Interviewer: One helical tyrosine stands out in this site on a putative nucleotidyltransferase from Halanaerobium. The binder is an antibody Fv.

The target: MSKKYPLLFKDSKKEEKEKRRQEALTKAKEAAKVLKEKYKAEKVVLFGSVLDQDRFYLRSDVDLAVFGLKDELFYKAYAEVMNILSGFEVDLLDYKECRESFKKEIKERGVEL

The starting design: VH: QVQLQESGPGLVKPSETLSLTCTVSGFSIKGFLLHWVRQAPGKGLEWLGVIFDSGSSSYNTPFTSRLTISVDTSKNQFSLKLSSVTAADTAVYYCAREKQRSFGHWGQGTLVTVSS VL: EIVLTQSPDFQSVTPKEKVTITCRASQSIRDHLHWYQQKPDQSPKLLIRHADVLESGIPSRFSGSGSGTDFTLTINSLEAEDAATYYCQQGWEIPATFGQGTKLEIK

Here is the predicted structure of the unmutated complex.
């Protein structure tokens, strides 16, 4: 660790986190397109820490809620979303089956993709 | 409505292969993750493995060399083979359908006894 | 693999009383914790999904709570028919794992 560049190290970490968050947002939009077009989901909502640059750490998950996805398609869709978001941990939630606190968060603070 | 039913021999000799079939009704197994779970008499539940309709499967670590799970979508069935059995493999065997990482539907279970 | 530790192993309870069963995970599993009831000679029955989502057809006296590593199953006003063994199960990662079980008896 160099005492010469403490401020640069801090700036580099902050820039790295934001680049990763922006990559997650881009890939989440790609995943949402596939969910809607190929799997006929009604809509896809991004929520959780990925929406907040101060809360999205390098190890943070990408949280997606899917609406209107048929049960027999869910796992095939999840596998494809995981491939699109390769390099991230993904939590794909079926909106109708998730806990009430997540439904509230998705409705109040989610971003429809 | 949704039903799963295990079938197979109730008695298997040591060193032989335990073979079970799960026949399902009320849904097509295509698109679902299907599991085998067992329970030794008086003991807890032990997850064995999972299969998808592609034939892709994953097994619990102690069983990777002895366990094969397969699927036959045309018969709406999936099966389990456990080779080189010992008395430790005596258990009630359940098939189950996954519901969002939980097991929402179970078969009634079938006891398999491994004995000379 | 993720180890789930239930407490207590056994509990004898008077009807109408409140029962609390805990499940502790060896690492964070967020809300991916599910609860099952198993009566003698029966298959397990799903009670609660994702820590606190009551399964359809399950009496409202059953509830769940928790996230991360510490989870609780609560039975309010215990009924005689609730005598059973209860298991927690994590669905966070493969292999799926179960707690060792909690046996409830009714006095």
């Amino acid at each position: 660790m160099s005492k010469k560049y403490p401020l640069l190290f801090k700036d580099s970490k902050k820039e790295e986190k934001e680049k990763r968050r922006q990559e997650a947002l881009t890939k989440a939009k790609e995943a949402a397109k596939v969910l809607k077009e190929k799997y006929k989901a009604e809509k896809v909502v991004l929520f959780g820490s990925v929406l907040d640059q101060d809360r999205f750490y390098l190890r943070s998950d990408v949280d997606l809620a899917v609406f209107g996805l048929k049960d027999e398609l869910f796992y095939k869709a999840y596998a494809e979303v995981m491939n699109i978001l390769s390099g991230f941990e993904v939590d794909l939630l079926d909106y109708k089956e998730c806990r009430e606190s997540f439904k509230k968060e998705i409705k109040e603070r989610g971003v429809e993709l | 409505q949704v039903q799963l039913q295990e079938s197979g021999p109730g008695l298997v000799k040591p060193s032989e292969t335990l073979s079970l079939t799960c026949t399902v009704s009320g849904f097509s197994i295509k698109g679902f993750l299907l599991h085998w779970v067992r329970q030794a008499p008086g003991k807890g539940l032990e997850w064995l493995g999972v299969i998808f309709d592609s034939g892709s499967s994953s097994y619990n670590t102690p069983f990777t060399s002895r366990l094969t799970i397969s699927v036959d979508t045309s018969k709406n069935q999936f099966s389990l083979k456990l080779s080189s059995v010992t008395a430790a493999d005596t258990a009630v065997y359940y098939c189950a359908r996954e519901k969002q990482r939980s097991f929402g539907h179970w078969g009634q279970g079938t006891l398999v006894t491994v004995s000379s | 693999e993720i180890v789930l530790t239930q407490s207590p192993d056994f509990q004898s309870v008077t009807p109408k009383e409140k029962v609390t069963i805990t499940c502790r995970a060896s690492q964070s599993i967020r809300d991916h914790l599910h609860w099952y009831q198993q009566k003698p000679d029966q298959s397990p029955k799903l009670l609660i999904r994702h820590a606190d989502v009551l399964e359809s057809g399950i009496p409202s006296r059953f509830s769940g709570s928790g996230s991360g590593t510490d989870f609780t199953l609560t039975i309010n006003s215990l009924e005689a028919e609730d005598a059973a063994t209860y298991y927690c199960q994590q669905g966070w990662e493969i292999p799926a794992t179960f707690g060792q079980g909690t046996k409830l008896e009714i006095k």

What surrounds that tyrosine?

Designer: All structures and binding outcomes here are computational estimates, not measurements. Numbering is sequential along each chain; H: and L: mark the heavy and light chains, and target residues have no prefix. The tyrosine, Y75, lies against H:L33, H:F52 and H:E98. Elsewhere, L:R30 pairs with the acidic D61, D63 and D91, L:R49 with E97, and L:D52 with R99.

Interviewer: How does a mutant with H:G31Y, H:E98Q and H:K99V fare?

Designer: H:G31 grazes D71, E72 and Y75, H:E98 hydrogen-bonds to Y75, and H:K99 brushes Y75 and E97. Computed binding goes down sharply, and no reliable pose emerges. Crowding at the glycine or altered charge near Y75 could contribute, but the swaps cannot be separated.

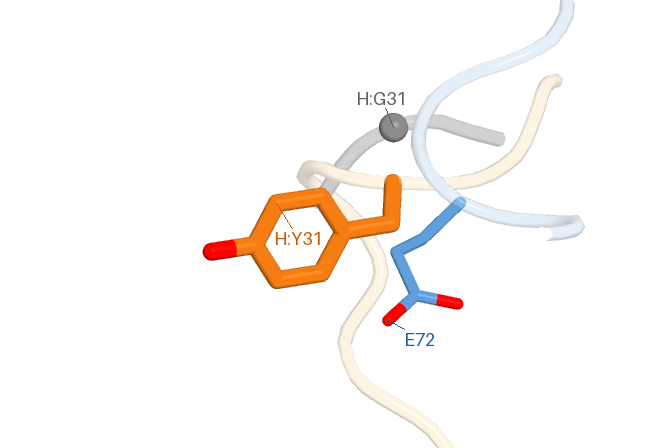
H:G31Y near E72, overlaid on the earlier pose, with the old side chain gray, the new one orange and the target's residues blue. In every panel, a dashed line is a polar contact in that particular model; the description keeps to bonds found in a majority of the models.

Interviewer: What about H:K30Y with L:W92K?

Designer: H:K30 only just reaches E72, and L:W92 has no lasting target contact. The pair brings a predicted gain and becomes the best design so far. H:Y30 rests against K76, H:R101 gains a hydrogen bond to Y78, and L:K92 has no steady partner in this model. The added packing may help, though neither swap is isolated.

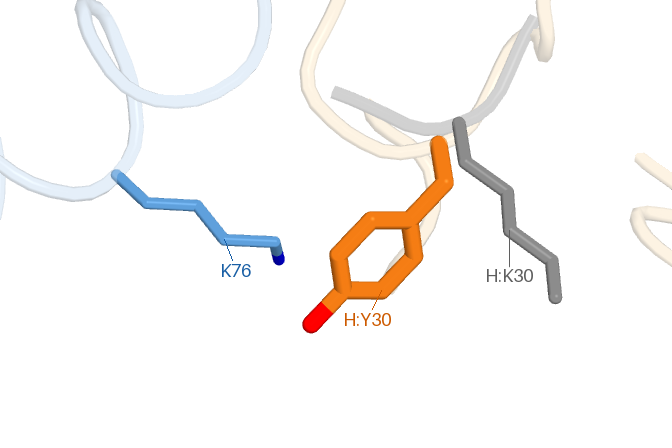
H:K30Y beside K76.

Interviewer: And L:D52Y?

Designer: L:D52 lies against R99 and forms a salt bridge with it. The swap is strongly disfavored by the calculation. The antibody cannot be placed with confidence, plausibly because a bulky neutral ring is a poor substitute for a compact negative charge beside arginine.

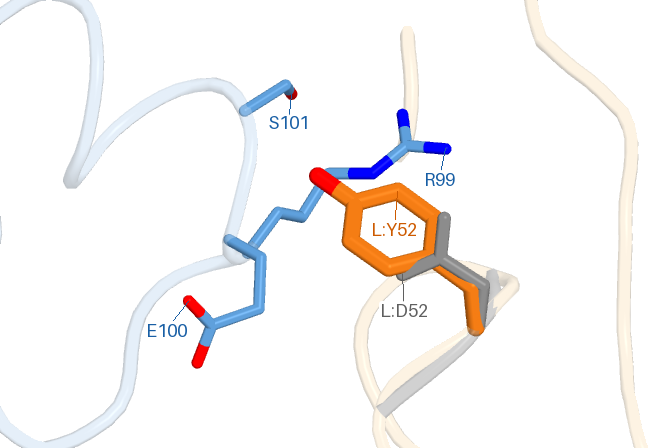
L:D52Y overlaid on the earlier pose, with R99, E100 and S101.

Interviewer: What does L:D31F do?

Designer: L:D31 sits against R99 and F102. Computed binding goes up, and the swap is carried forward. Phenylalanine keeps those neighbors and also reaches D91 and L93. H:R101 gains a salt bridge with D91 and L:H50 meets R99, while H:Q100 loses its packing with E97. A ring probably suits the nonpolar L93 and F102 better than a carboxylate, which is costly to remove from water.

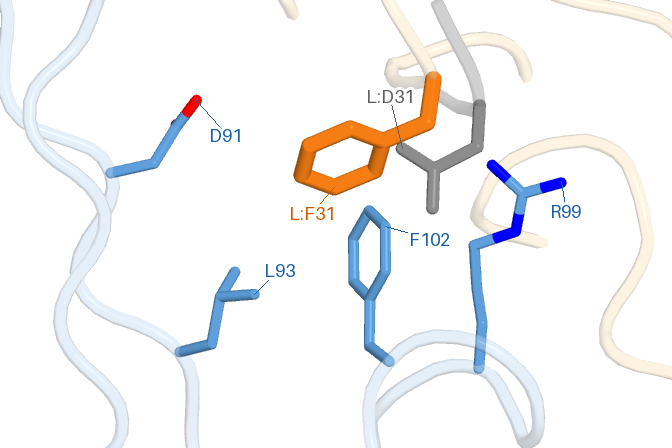
L:D31F among D91, L93, R99 and F102.

Interviewer: Suppose H:L33M comes with L:F31N?

Designer: H:L33 touches Y75, and L:F31 covers the patch around L93 and F102. The result is a large predicted loss, with no dependable pose. A small polar amide likely cannot replace the ring, although the methionine may share responsibility.

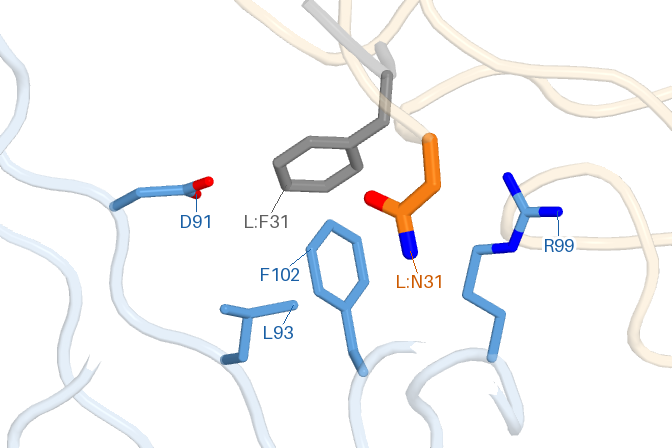
L:F31N with D91, L93, R99 and F102.

Interviewer: How about L:F31M alone?

Designer: It replaces the same ring, which touches D91, L93, R99 and F102. The predicted effect is negative. Methionine keeps all but D91. Also gone are the L:H50 contact with R99 and a salt bridge that L:K92 makes with D61 in the best design so far. Being nonpolar seems insufficient here, and the ring's broad, rigid shape may matter too.

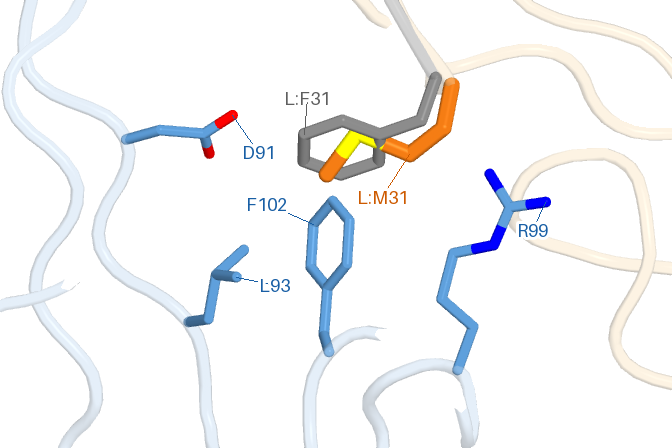
L:F31M alongside D91, L93, R99 and F102.

Interviewer: What happens with L:V53N?

Designer: L:V53, in the second light-chain loop, leans on R99. Computed binding goes down. Asparagine instead hydrogen-bonds to the E97 backbone, and H:K99 settles against E97. The new bond apparently does not repay the lost packing on R99, perhaps because an amide already bonds well to water.

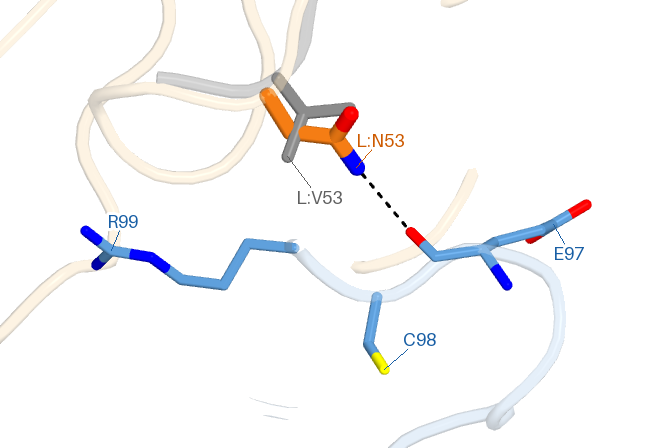
L:V53N near E97, C98 and R99.

Interviewer: And the combination of H:Y30K, H:S57T and H:Q100Y?

Designer: H:Y30 touches K76, H:S57 has no steady partner, and H:Q100 meets F74 and makes a backbone hydrogen bond with Y75. This is a large predicted gain, so all these swaps enter the best design so far.

H:Y100 keeps the glutamine's contacts, spreads onto D94 and E97, and hydrogen-bonds to D94. The restored H:K30 merely brushes E72, and H:T57 finds no lasting contact. H:F32 now reaches Y75, the H:E98 hydrogen bond with Y75 becomes a backbone one, and H:D53 loses its salt bridge with K76. Tyrosine, offering both a broad ring and a hydroxyl, is a plausible contributor, but no mutant isolates it.

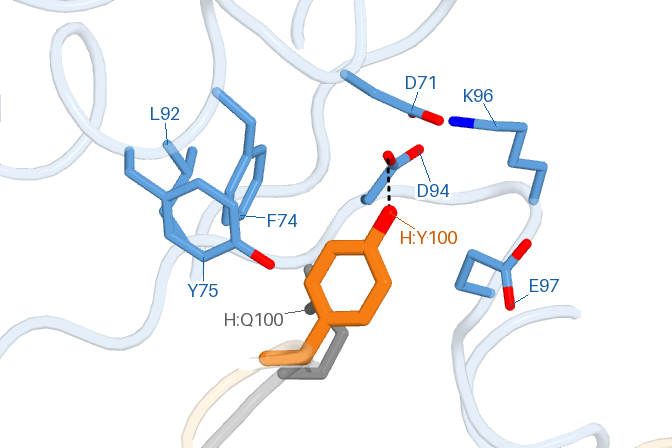
H:Q100Y with D71, F74, Y75, L92, D94, K96 and E97.

Interviewer: What does the calculation make of L:V53K?

Designer: The valine still rests on R99. The predicted effect is strongly negative. Lysine lies against E97 instead, L:H50 leaves R99, and the backbone bond between H:E98 and Y75 disappears. Like asparagine, it gives up the packing on R99, and repulsion from that arginine may add to the cost.

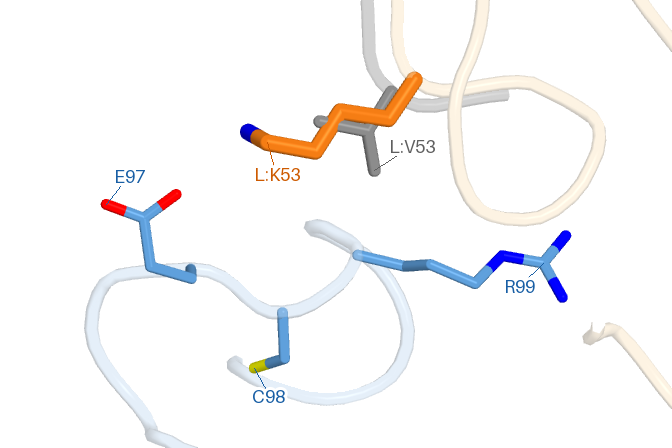
L:V53K beside E97, C98 and R99.

Interviewer: Take H:L33I, H:Y100H and L:D52N together.

Designer: H:L33 contacts Y75, H:Y100 spans F74, Y75, D94 and E97, and L:D52 pairs with R99. Computed binding goes far down, leaving no trustworthy pose. These swaps look conservative, yet isoleucine branches closer to the backbone, histidine has less reach, and asparagine lacks the charge. Any of those could matter.

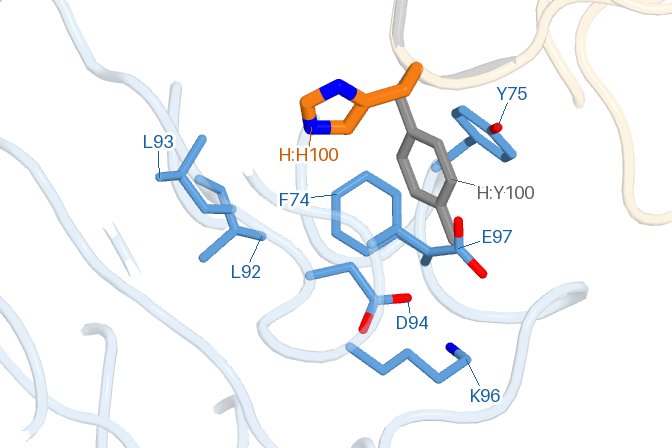
H:Y100H overlaid on the earlier pose, with F74, Y75, L93, D94 and E97 among the residues drawn.

Interviewer: What of H:G31A, L:R49K and L:D52S?

Designer: H:G31 skims E72 and Y75. The framework residue L:R49 holds E97 through a salt bridge and a hydrogen bond to its backbone, while L:D52 holds R99. The mutant is heavily disfavored by the calculation, and its placement is uncertain. Lysine keeps the charge but lacks arginine's spread of hydrogen-bond donors, and serine cannot form a salt bridge. The added methyl group may also contribute.

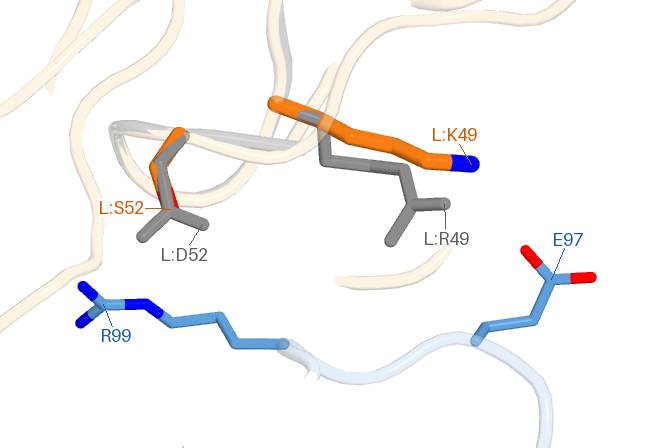
L:R49K and L:D52S overlaid on the earlier pose, with E97 and R99.

Interviewer: How do H:L33M, H:K99Y and L:K92Q turn out?

Designer: H:L33 sits against Y75, H:K99 lightly touches Y75 and E97, and L:K92 pairs with D61. There is a large predicted loss, with no pose firm enough to interpret. Both mutants containing H:L33M fare poorly, which hints that leucine's shape matters, but each carries other swaps. Here the removal of positive charge is another candidate.

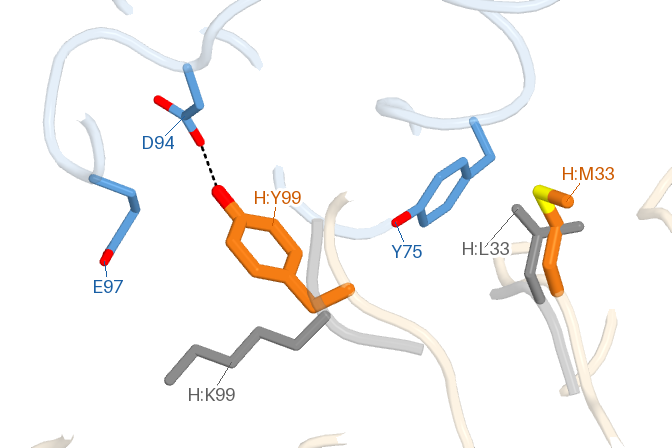
H:K99Y and H:L33M with Y75, D94 and E97.

Interviewer: And H:G31L by itself?

Designer: The glycine makes only glancing contact with E72 and Y75. Computed binding goes down steeply, and the complex has no reliable arrangement. Such faint contacts do not explain that. There may be little room for a side chain, or the loop may need backbone angles that favor glycine. Either would fit the tyrosine and alanine mutants too.

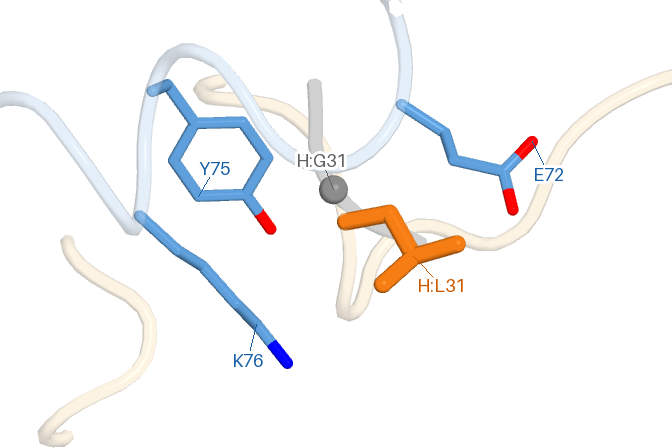
H:G31L near E72, Y75 and K76.

Interviewer: What follows from H:Y100D, L:F31V and L:D52Y?

Designer: H:Y100 lies across F74, D94 and E97, L:F31 covers the L93 and F102 patch, and L:D52 pairs with R99. The calculation strongly disfavors this mutant and yields no convincing pose. L:D52Y causes a large predicted loss alone in an earlier design, so it may suffice. Aspartate could also repel D94 and E97, and valine offers less surface than phenylalanine.

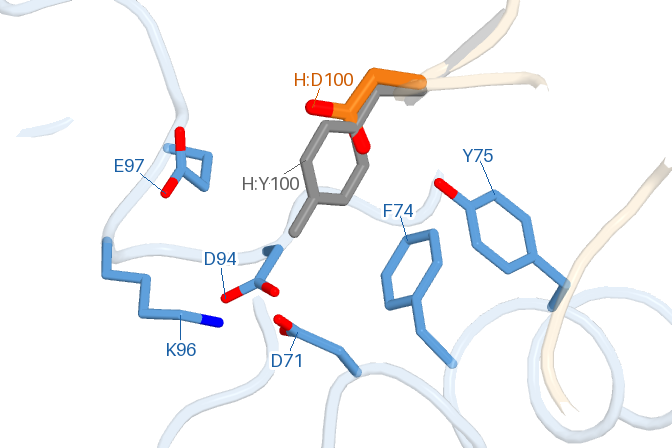
H:Y100D overlaid on the earlier pose, with D71, F74, Y75, D94, K96 and E97.

Interviewer: How about H:F32N, H:F52I and H:E98D?

Designer: H:F32 rests on D71, E72 and Y75, H:F52 on Y75 and K76, and H:E98 has packing and a backbone hydrogen bond with Y75. The predicted effect is large and negative. Neither H:N32 nor H:I52 keeps a steady contact, while H:D98 hydrogen-bonds to Y75 without the packing. The smaller side chains probably leave that helix poorly covered.

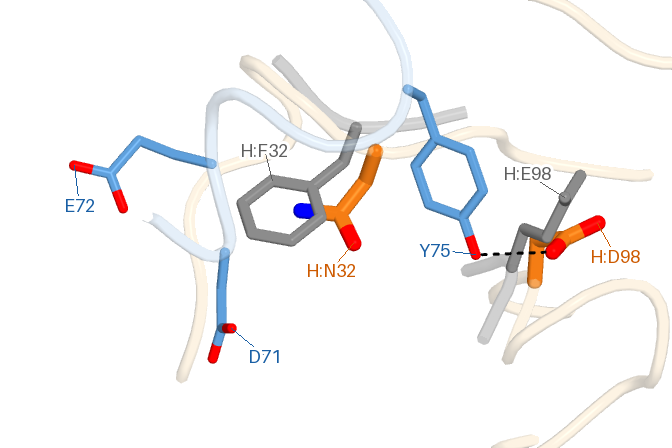
H:F32N and H:E98D with D71, E72 and Y75.

Interviewer: Which design ranks highest overall?

Designer: The one carrying H:S57T, H:Q100Y, L:D31F and L:W92K, with H:K30 as in the starting design. It shows a large predicted gain over the start, and its interface is modelled with confidence.

Its sequence: VH: QVQLQESGPGLVKPSETLSLTCTVSGFSIKGFLLHWVRQAPGKGLEWLGVIFDSGSTSYNTPFTSRLTISVDTSKNQFSLKLSSVTAADTAVYYCAREKYRSFGHWGQGTLVTVSS VL: EIVLTQSPDFQSVTPKEKVTITCRASQSIRFHLHWYQQKPDQSPKLLIRHADVLESGIPSRFSGSGSGTDFTLTINSLEAEDAATYYCQQGKEIPATFGQGTKLEIK

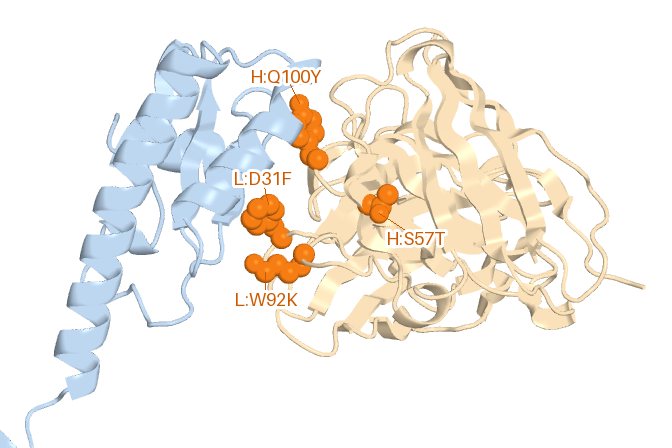
The whole final complex, with the target pale blue, the binder pale orange and the side chains that differ from the start as orange spheres.

Interviewer: So what does this target want from a binder?

Designer: The predictions favor broad packing around Y75, from aromatic H:F32 and H:F52 together with H:L33 and H:E98. They favor a ring at L:F31 against L93 and F102, and compact, nonpolar L:V53 against R99. Tyrosine at H:100, reaching F74 and D94, also appears preferred, though that evidence comes from combined swaps.

Around that packing, they favor complementary charges: acidic L:D52 for R99, and basic L:R49 for E97, L:R30 for D61, D63 and D91, and L:K92 for D61. They argue against adding a side chain at H:G31, shrinking the interface rings, making L:V53 polar or positive, or removing the negative charge beside R99.